Client: A tryptophan on one of the target's strands stands out at this site. The target is the molybdopterin synthase catalytic subunit from Verrucomicrobiota.

Target sequence: METEIIFTDGPIVPPPQTRALRETGAVVEFHGVVRATEGDAQLAGLFYETYEPMARREFGRILAELDARHSPQAVRIVHRLGFVAVGEASLYVRVEAKHRGAALAFCGALIDRMKQDVPIWKIARRSPAAD

Starting minibinder: QDESPVTTAEVEAFRAEQFAEFERKVARSGPAEQERLRRQFAARMWFLARAKRRNGGQITRAILARVEAVQ

Backbone model:
């Protein structure tokens, strides 16, 4: 499984296709988008922080486990750090696999595991235009 | 107690030392202890990130000392 993990301070631009898709039957893309509300709070956005060496270590561990189970061909993860405004993506995941079952299962499991086990913190920034 | 601010470089050195200690301990640990160490490191870094936010983006020596007490 080919892997790429990118942390960026700016808007997410999906990385260009670099792998030849000869035996790839499914591509799954996921965008995690910041919503305007959380509970009763009206948000301007979320502030994301991490310690990149530890985050990369934990992604590596999770990806090795999921590769053993699902055997996708490639995964690319882009996570934005800093302030991410409402309506902008904080997370991009692309999974390439021979069949859709592996692509969908890997992508769903990866997102669940990263939210559980990868230490990336989000802190709400409330809207300054409260009314 | 010591509310003296620390520089960005000092904070990065502190985080790197915490991570290096975590890696040394994990290397000699079984799966259950490795999970405990991962959670401890995450809790320490979460404490640091939250303390920074509560303190207007500034980290102090007192904050760093409290991080080491996080289990």
């Amino acid at each position: 499984m080919e892997t790429e993990i990118i942390f960026t301070d700016g808007p997410i631009v999906p990385p260009p296709q670099t792998r030849a898709l000869r035996e790839t039957g499914a591509v799954v893309e996921f965008h995690g988008v910041v919503r305007a509300t959380e509970g009763d709070a009206q948000l301007a956005g979320l502030f994301y922080e991490t310690y990149e060496p530890m985050a990369r270590r934990e992604f590596g561990r999770i990806l090795a486990e999921l590769d053993a189970r699902h055997s996708p061909q490639a995964v690319r993860i882009v996570h934005r750090l800093g302030f991410v405004a409402v309506g902008e993506a904080s997370l991009y995941v692309r999974v390439e696999a021979k069949h859709r079952g592996a692509a969908l299962a890997f992508c769903g499991a990866l997102i669940d595991r990263m939210k559980q086990d990868v230490p990336i913190w989000k802190i709400a920034r409330r809207s300054p235009a409260a009314d | 107690q010591d509310e003296s601010p620390v520089t960005t470089a000092e904070v990065e050195a502190f985080r790197a030392e915490q991570f290096a200690e975590f890696e040394r301990k994990v290397a000699r640990s079984g799966p259950a202890e490795q999970e405990r160490l991962r959670r401890q490191f995450a809790a320490r870094m979460w404490f640091l990130a939250r303390a920074k936010r509560r303190n207007g983006g500034q980290i102090t020596r007192a904050i760093l000392a409290r991080v080491e007490a996080v289990q």

How do they meet?

Consultant: The binder's second helix rests against that tryptophan, Trp121, and its first two helices cover the target's Tyr51 and Met54, beside the charged Arg57, Glu58 and Arg61. All structures and binding effects here are computed, not measured.

Client: Should the binder swaps p.Val26Phe and p.Arg61Gln bind worse than the starting design?

Consultant: No, they should bind better, and this candidate becomes the running best. In the first helix, valine only grazes the target's Arg57, whereas the larger phenylalanine lies against it. Binder position 61, in the third helix, makes no lasting contact either way. The ring is the likelier contributor, though neither swap is tried alone.

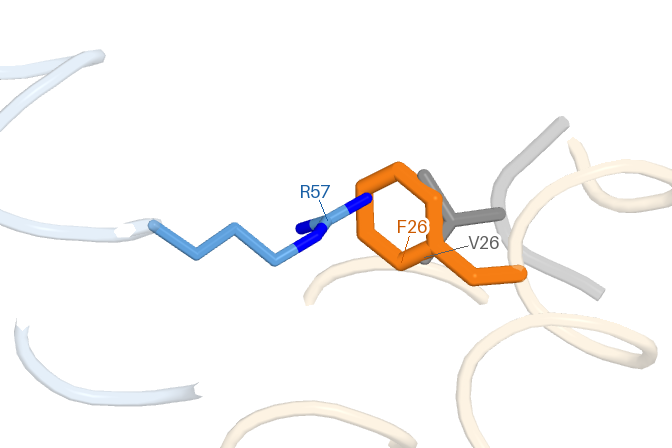
The p.Val26Phe swap beside the target's Arg57, with the old side chain gray, the new one orange and target residues blue. Throughout, dashed lines are the polar contacts of just the one model drawn; some don't hold up in repeat predictions, and the text doesn't count them.

Client: Estimate whether p.Arg38Leu with p.Arg53Met improves, impairs or maintains binding.

Consultant: It likely impairs it severely, and no reliable pose emerges. Both arginines sit in the second helix. Arg38 lies against the target's Met54 and Arg61 and forms a salt bridge with Glu58, which leucine cannot do. The binder's Arg53 rests on the target's Phe47 and Ile123.

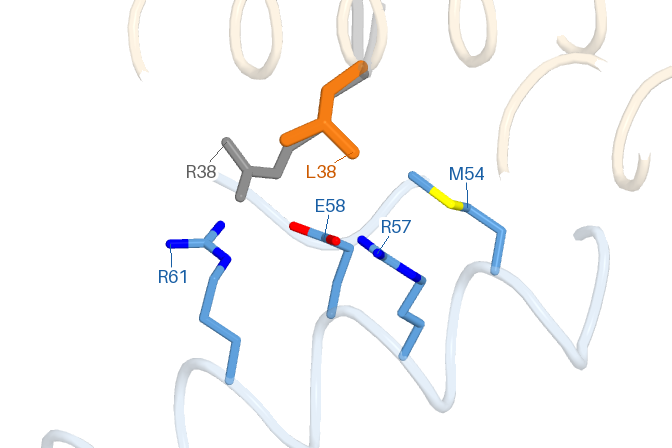
The p.Arg38Leu swap, overlaid on the earlier pose near the target's Met54, Arg57, Glu58 and Arg61.

Client: Is p.Arg38Ile with p.Arg50Tyr a good or bad idea?

Consultant: Bad; predicted binding drops steeply, leaving the placement uncertain. The second helix's Arg50 only brushes the target's Ile123, so I suspect the lost charge at binder position 38.

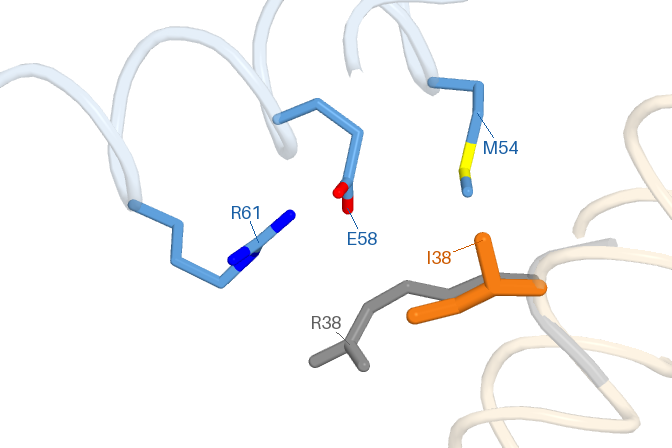
The p.Arg38Ile swap, overlaid on the earlier pose near the target's Met54, Glu58 and Arg61.

Client: Does p.Phe26His with p.Arg50Leu bind more tightly than the running best?

Consultant: No, far less tightly in the prediction. Histidine trades packing on the target's Arg57 for a hydrogen bond, while leucine still skims Ile123. The binder's Phe19 also loses the target's Arg57, and Arg38 loses its Arg61. An exposed hydrogen bond may be poor compensation for that packing.

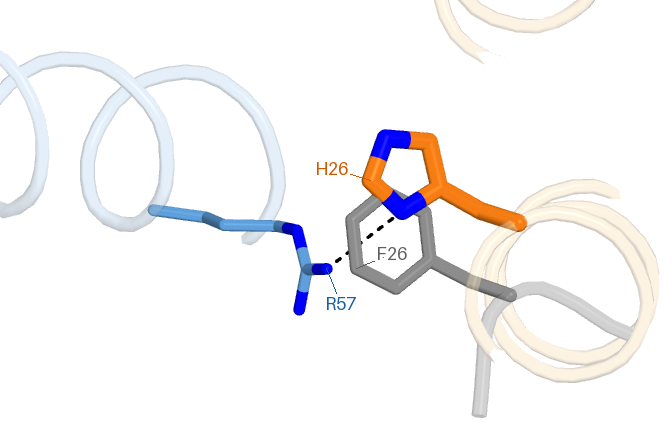
The p.Phe26His swap beside the target's Arg57.

Client: In which direction do p.Arg15Tyr, p.Phe19Ile and p.Arg38Tyr push binding?

Consultant: Sharply downward, by prediction, without a trustworthy pose. In the first helix, Arg15 touches the target's Tyr51 and hydrogen-bonds to the Thr50 backbone, while Phe19 spans Tyr51, Pro53, Met54 and Arg57. Isoleucine lacks that broad face, and tyrosine at 38 cannot form the salt bridge.

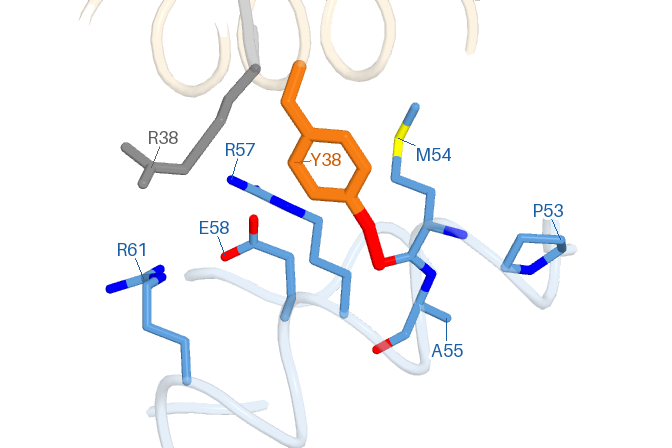
The p.Arg38Tyr swap near the target's Met54, Arg57, Glu58 and Arg61.

Client: Should p.Arg15Val with p.Ala16Lys bind worse than the running best?

Consultant: Yes, it should be far worse, and its position is unresolved. Valine cannot supply arginine's hydrogen bond and suits helices poorly. The first helix's Ala16 lies just within reach of the target's Tyr51, where lysine might crowd.

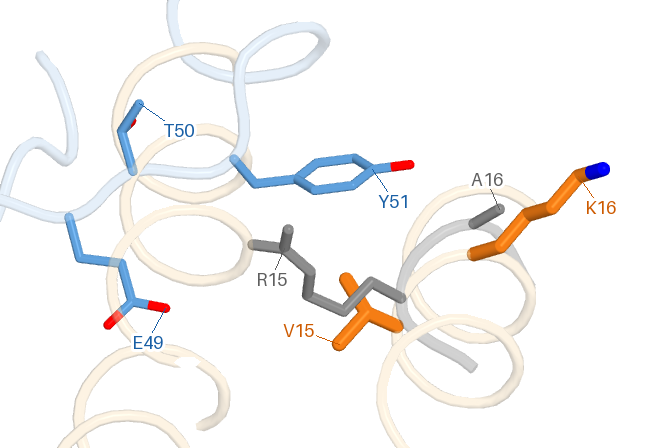
The p.Arg15Val and p.Ala16Lys swaps, overlaid on the earlier pose near the target's Glu49, Thr50 and Tyr51.

Client: What is your estimate for p.Phe19Val with p.Arg38Asn?

Consultant: It likely impairs binding greatly, with no dependable pose. Both side chains shorten, plausibly uncovering the target's Met54, and neutral asparagine offers Glu58 no opposite charge.

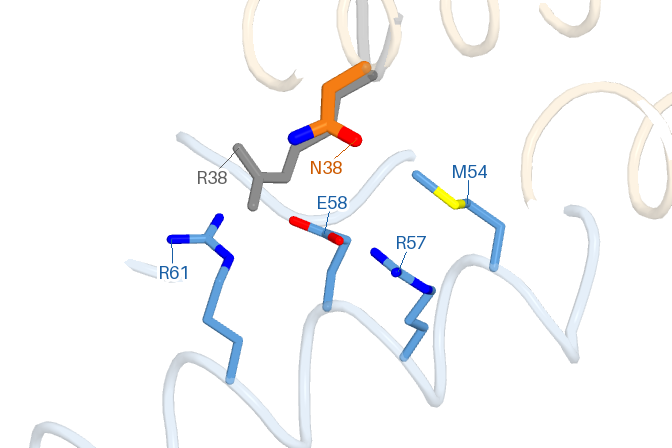
The p.Arg38Asn swap, overlaid on the earlier pose near the target's Met54, Arg57, Glu58 and Arg61.

Client: Good idea or bad: p.Phe19Tyr with p.Trp46Phe?

Consultant: Neither; predicted binding holds steady. Tyrosine keeps the target's Tyr51, Pro53 and Met54 but releases Arg57, which pairs with the binder's Glu23. In the second helix, the smaller ring at 46 keeps the target's Trp121 and loses Ile123. Similar rings seem tolerated.

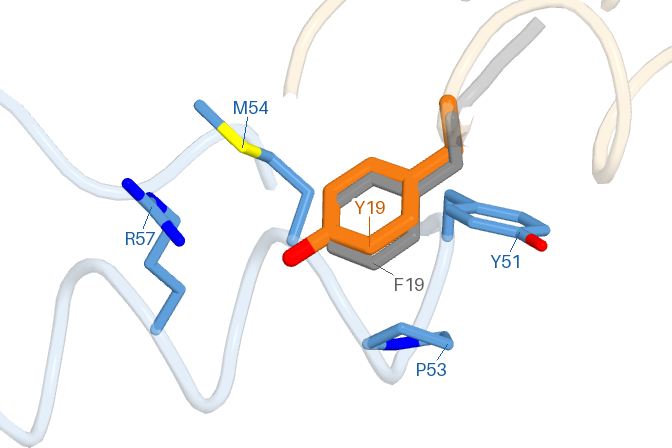
The p.Phe19Tyr swap near the target's Tyr51, Pro53, Met54 and Arg57.

Client: Does p.Ala16Gly with p.Arg38Met bind more tightly?

Consultant: No, much less tightly as modelled, with no clear placement. Methionine is long but brings no charge to the target's Glu58, and glycine beside its Tyr51 may loosen the binder's helix.

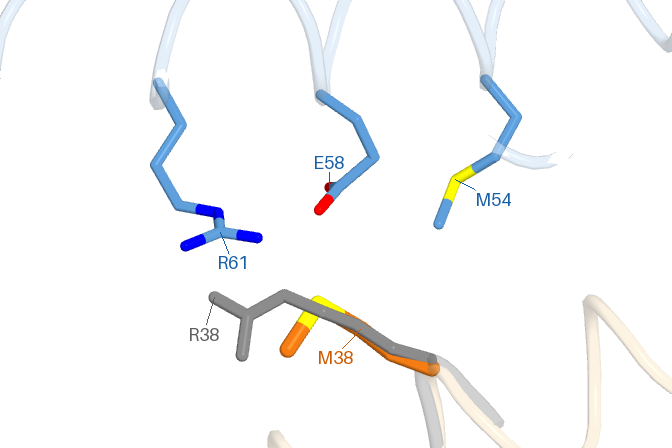
The p.Arg38Met swap, overlaid on the earlier pose near the target's Met54, Glu58 and Arg61.

Client: Which way do p.Met45Phe and p.Arg53Glu push binding?

Consultant: Downward in the prediction. In the second helix, Met45 rests on the target's Trp121; phenylalanine adds Glu49, Thr50, Pro119 and Ile120. Glutamate at 53 keeps the target's Ile123 but loses Phe47, and its charge near Glu49 may outweigh the extra packing.

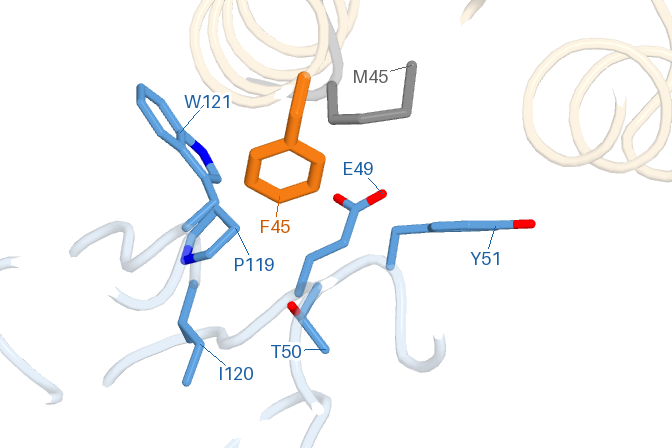
The p.Met45Phe swap near the target's Glu49, Thr50, Pro119, Ile120 and Trp121.

Client: Should p.Phe41Leu, p.Ala49Tyr and p.Arg53Gly together bind worse?

Consultant: Yes, far worse is expected, with no credible pose. All sit in the second helix. Leucine removes a ring from the target's Tyr51 and Met54, tyrosine adds bulk by Glu49, and glycine leaves no side chain for Phe47 and Ile123. Their effects cannot be separated.

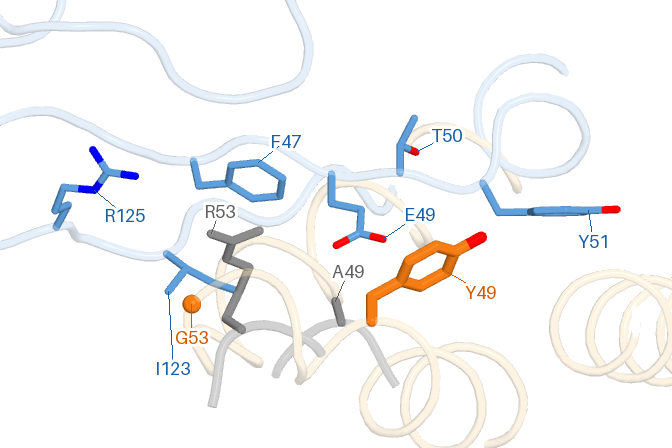
The p.Ala49Tyr and p.Arg53Gly swaps, overlaid on the earlier pose near the target's Phe47, Glu49 and Ile123.

Client: Does p.Ala42Asn with p.Trp46Tyr improve, impair or maintain binding?

Consultant: It likely maintains it, although the binder sits differently. The second helix's Ala42 grazes the target's Pro119 and Trp121; asparagine settles against Trp121. Tyrosine keeps Trp121 and exchanges Ile123 for Pro119, perhaps an even trade.

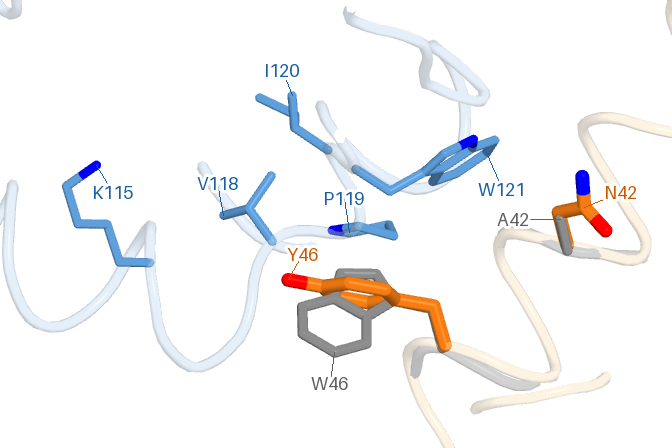
The p.Ala42Asn and p.Trp46Tyr swaps near the target's Pro119 and Trp121, with the old binder overlaid on the new pose.

Client: Are p.Arg15Met, p.Phe22Met and p.Trp46Tyr a good idea?

Consultant: No; predicted affinity falls heavily. Met15 keeps the target's Tyr51 without the Thr50 hydrogen bond. In the first helix, Phe22 covers the target's Met54 and Arg57, but methionine reaches only Met54. Tyrosine retains Trp121 and is tolerated in the previous candidate, so I suspect the lost ring at 22.

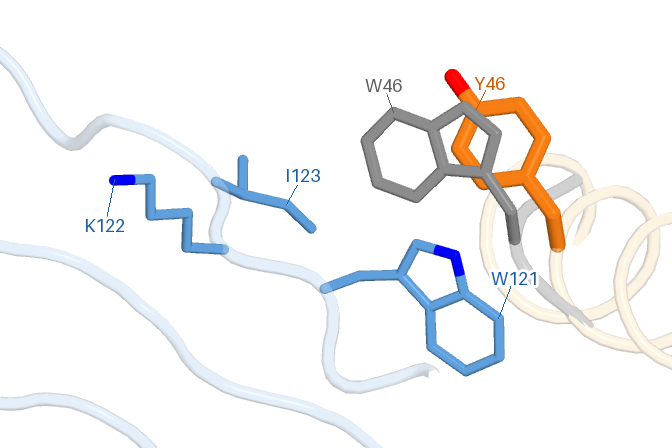
The p.Trp46Tyr swap near the target's Trp121, Lys122 and Ile123.

Client: Do p.Arg15Phe, p.Phe19Gly and p.Trp46Leu tighten binding?

Consultant: No, it is predicted to be far weaker, and the pose is doubtful. Glycine strips away the ring over the target's Tyr51 and Met54, probably the costliest change, though the Thr50 hydrogen bond and the ring beside Trp121 go too.

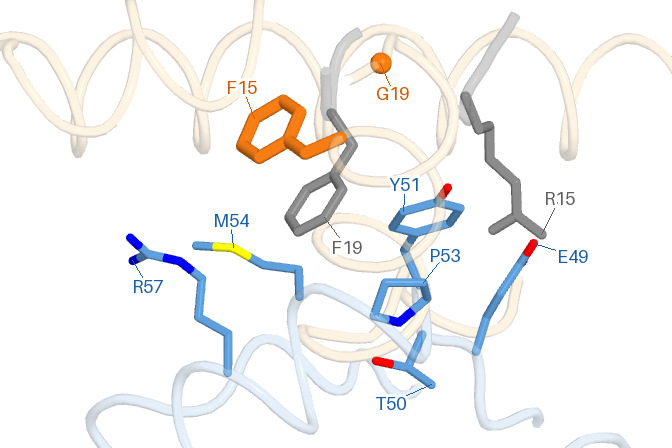
The p.Phe19Gly and p.Arg15Phe swaps, overlaid on the earlier pose near the target's Tyr51, Pro53, Met54 and Arg57.

Client: Where do p.Glu12Lys, p.Arg15Gln and p.Arg38Lys push binding?

Consultant: Nowhere; the prediction stays about level. Position 12, in the first helix, loses a faint touch on the target's Tyr51. Glutamine keeps Tyr51 without the Thr50 hydrogen bond, so that bond looks dispensable. Lys38 preserves the target's Met54 contact and Glu58 salt bridge, suggesting that positive charge matters there.

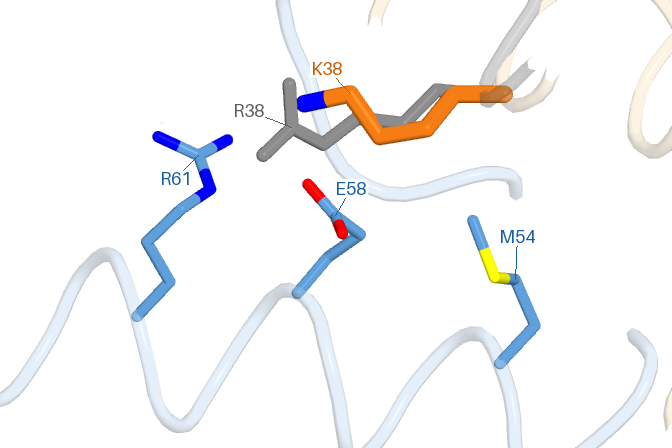
The p.Arg38Lys swap near the target's Met54, Glu58 and Arg61.

Client: Should p.Phe19Trp with p.Ala42Trp bind worse?

Consultant: Yes, far worse is expected. Trp19 keeps phenylalanine's partners, and Trp42 presses on the target's Pro119 and Trp121, while the binder's Arg38 stops packing on the target's Arg61. These contacts do not explain so large a loss; crowding is possible.

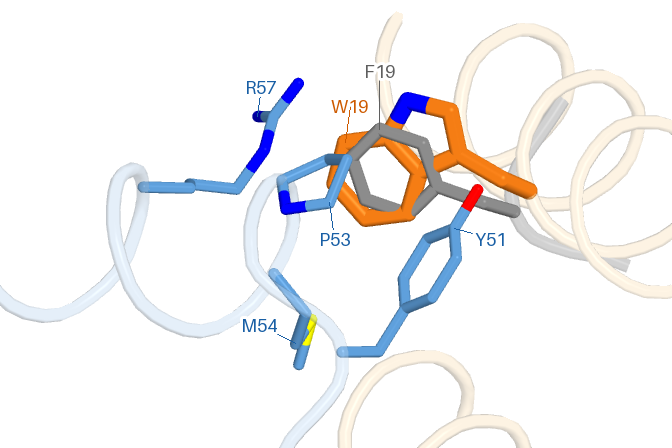
The p.Phe19Trp swap near the target's Tyr51, Pro53, Met54 and Arg57.

Client: Estimate the effect of p.Phe19Met, p.Phe26Tyr and p.Ala49Lys.

Consultant: They likely impair binding badly, leaving no convincing pose. Methionine removes the flat face over the target's Tyr51 and Met54, tyrosine adds a hydroxyl near Arg57, and lysine's possible attraction to Glu49 brings no rescue.

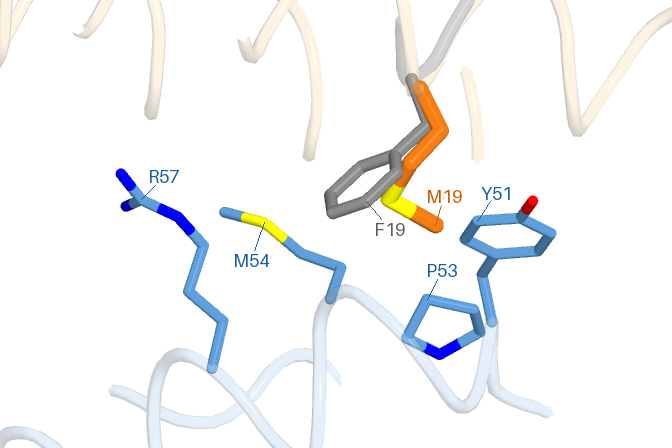
The p.Phe19Met swap, overlaid on the earlier pose near the target's Tyr51, Pro53, Met54 and Arg57.

Client: Good idea or bad: p.Arg15Ala, p.Trp46Lys and p.Ala49Phe?

Consultant: Good; predicted affinity rises, and this becomes the running best. Ala15 still touches the target's Tyr51, and Lys46 lies along Trp121. Where Ala49 meets only the target's Glu49, phenylalanine also reaches Thr50 and Trp121. The binder's Ala42 and Met45 gain the target's Pro119 and Tyr51, respectively. The new ring may fit better with tryptophan gone a helical turn away, but no swap is isolated.

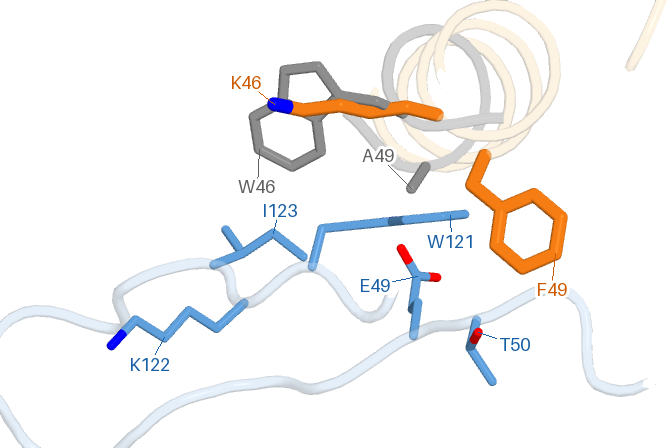
The p.Ala49Phe and p.Trp46Lys swaps near the target's Glu49, Thr50, Trp121 and Ile123.

Client: Which design is best overall?

Consultant: That one, carrying p.Arg15Ala, p.Val26Phe, p.Trp46Lys, p.Ala49Phe and p.Arg61Gln. It is predicted to bind far better than the start, with a confidently modelled interface.

Final sequence: QDESPVTTAEVEAFAAEQFAEFERKFARSGPAEQERLRRQFAARMKFLFRAKRRNGGQITQAILARVEAVQ

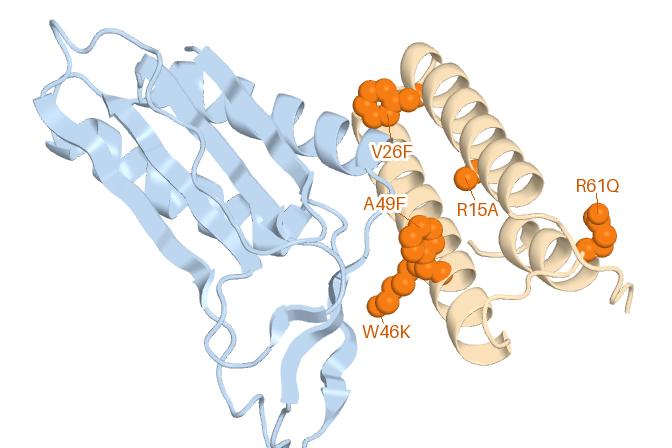
The final complex, with the target pale blue, the binder pale orange and side chains that differ from the start as orange spheres.

Client: What does this target want from a binder?

Consultant: The predictions favor phenylalanines at binder positions 19, 22, 26 and 41, covering the target's Tyr51, Pro53, Met54 and Arg57, with tyrosine tolerated at 19. They favor arginine or lysine at 38 for the target's Glu58, and retaining Arg53 for its Glu49 and Ile123. Beside the target's Trp121, they favor binder Phe49 together with Lys46; positions 15 and 46 accept some variety. Since swaps always come in groups, the cautions are inferences: avoid a neutral residue at 38, a nonaromatic one at 19, glutamate at 53, and tryptophans at both 19 and 42.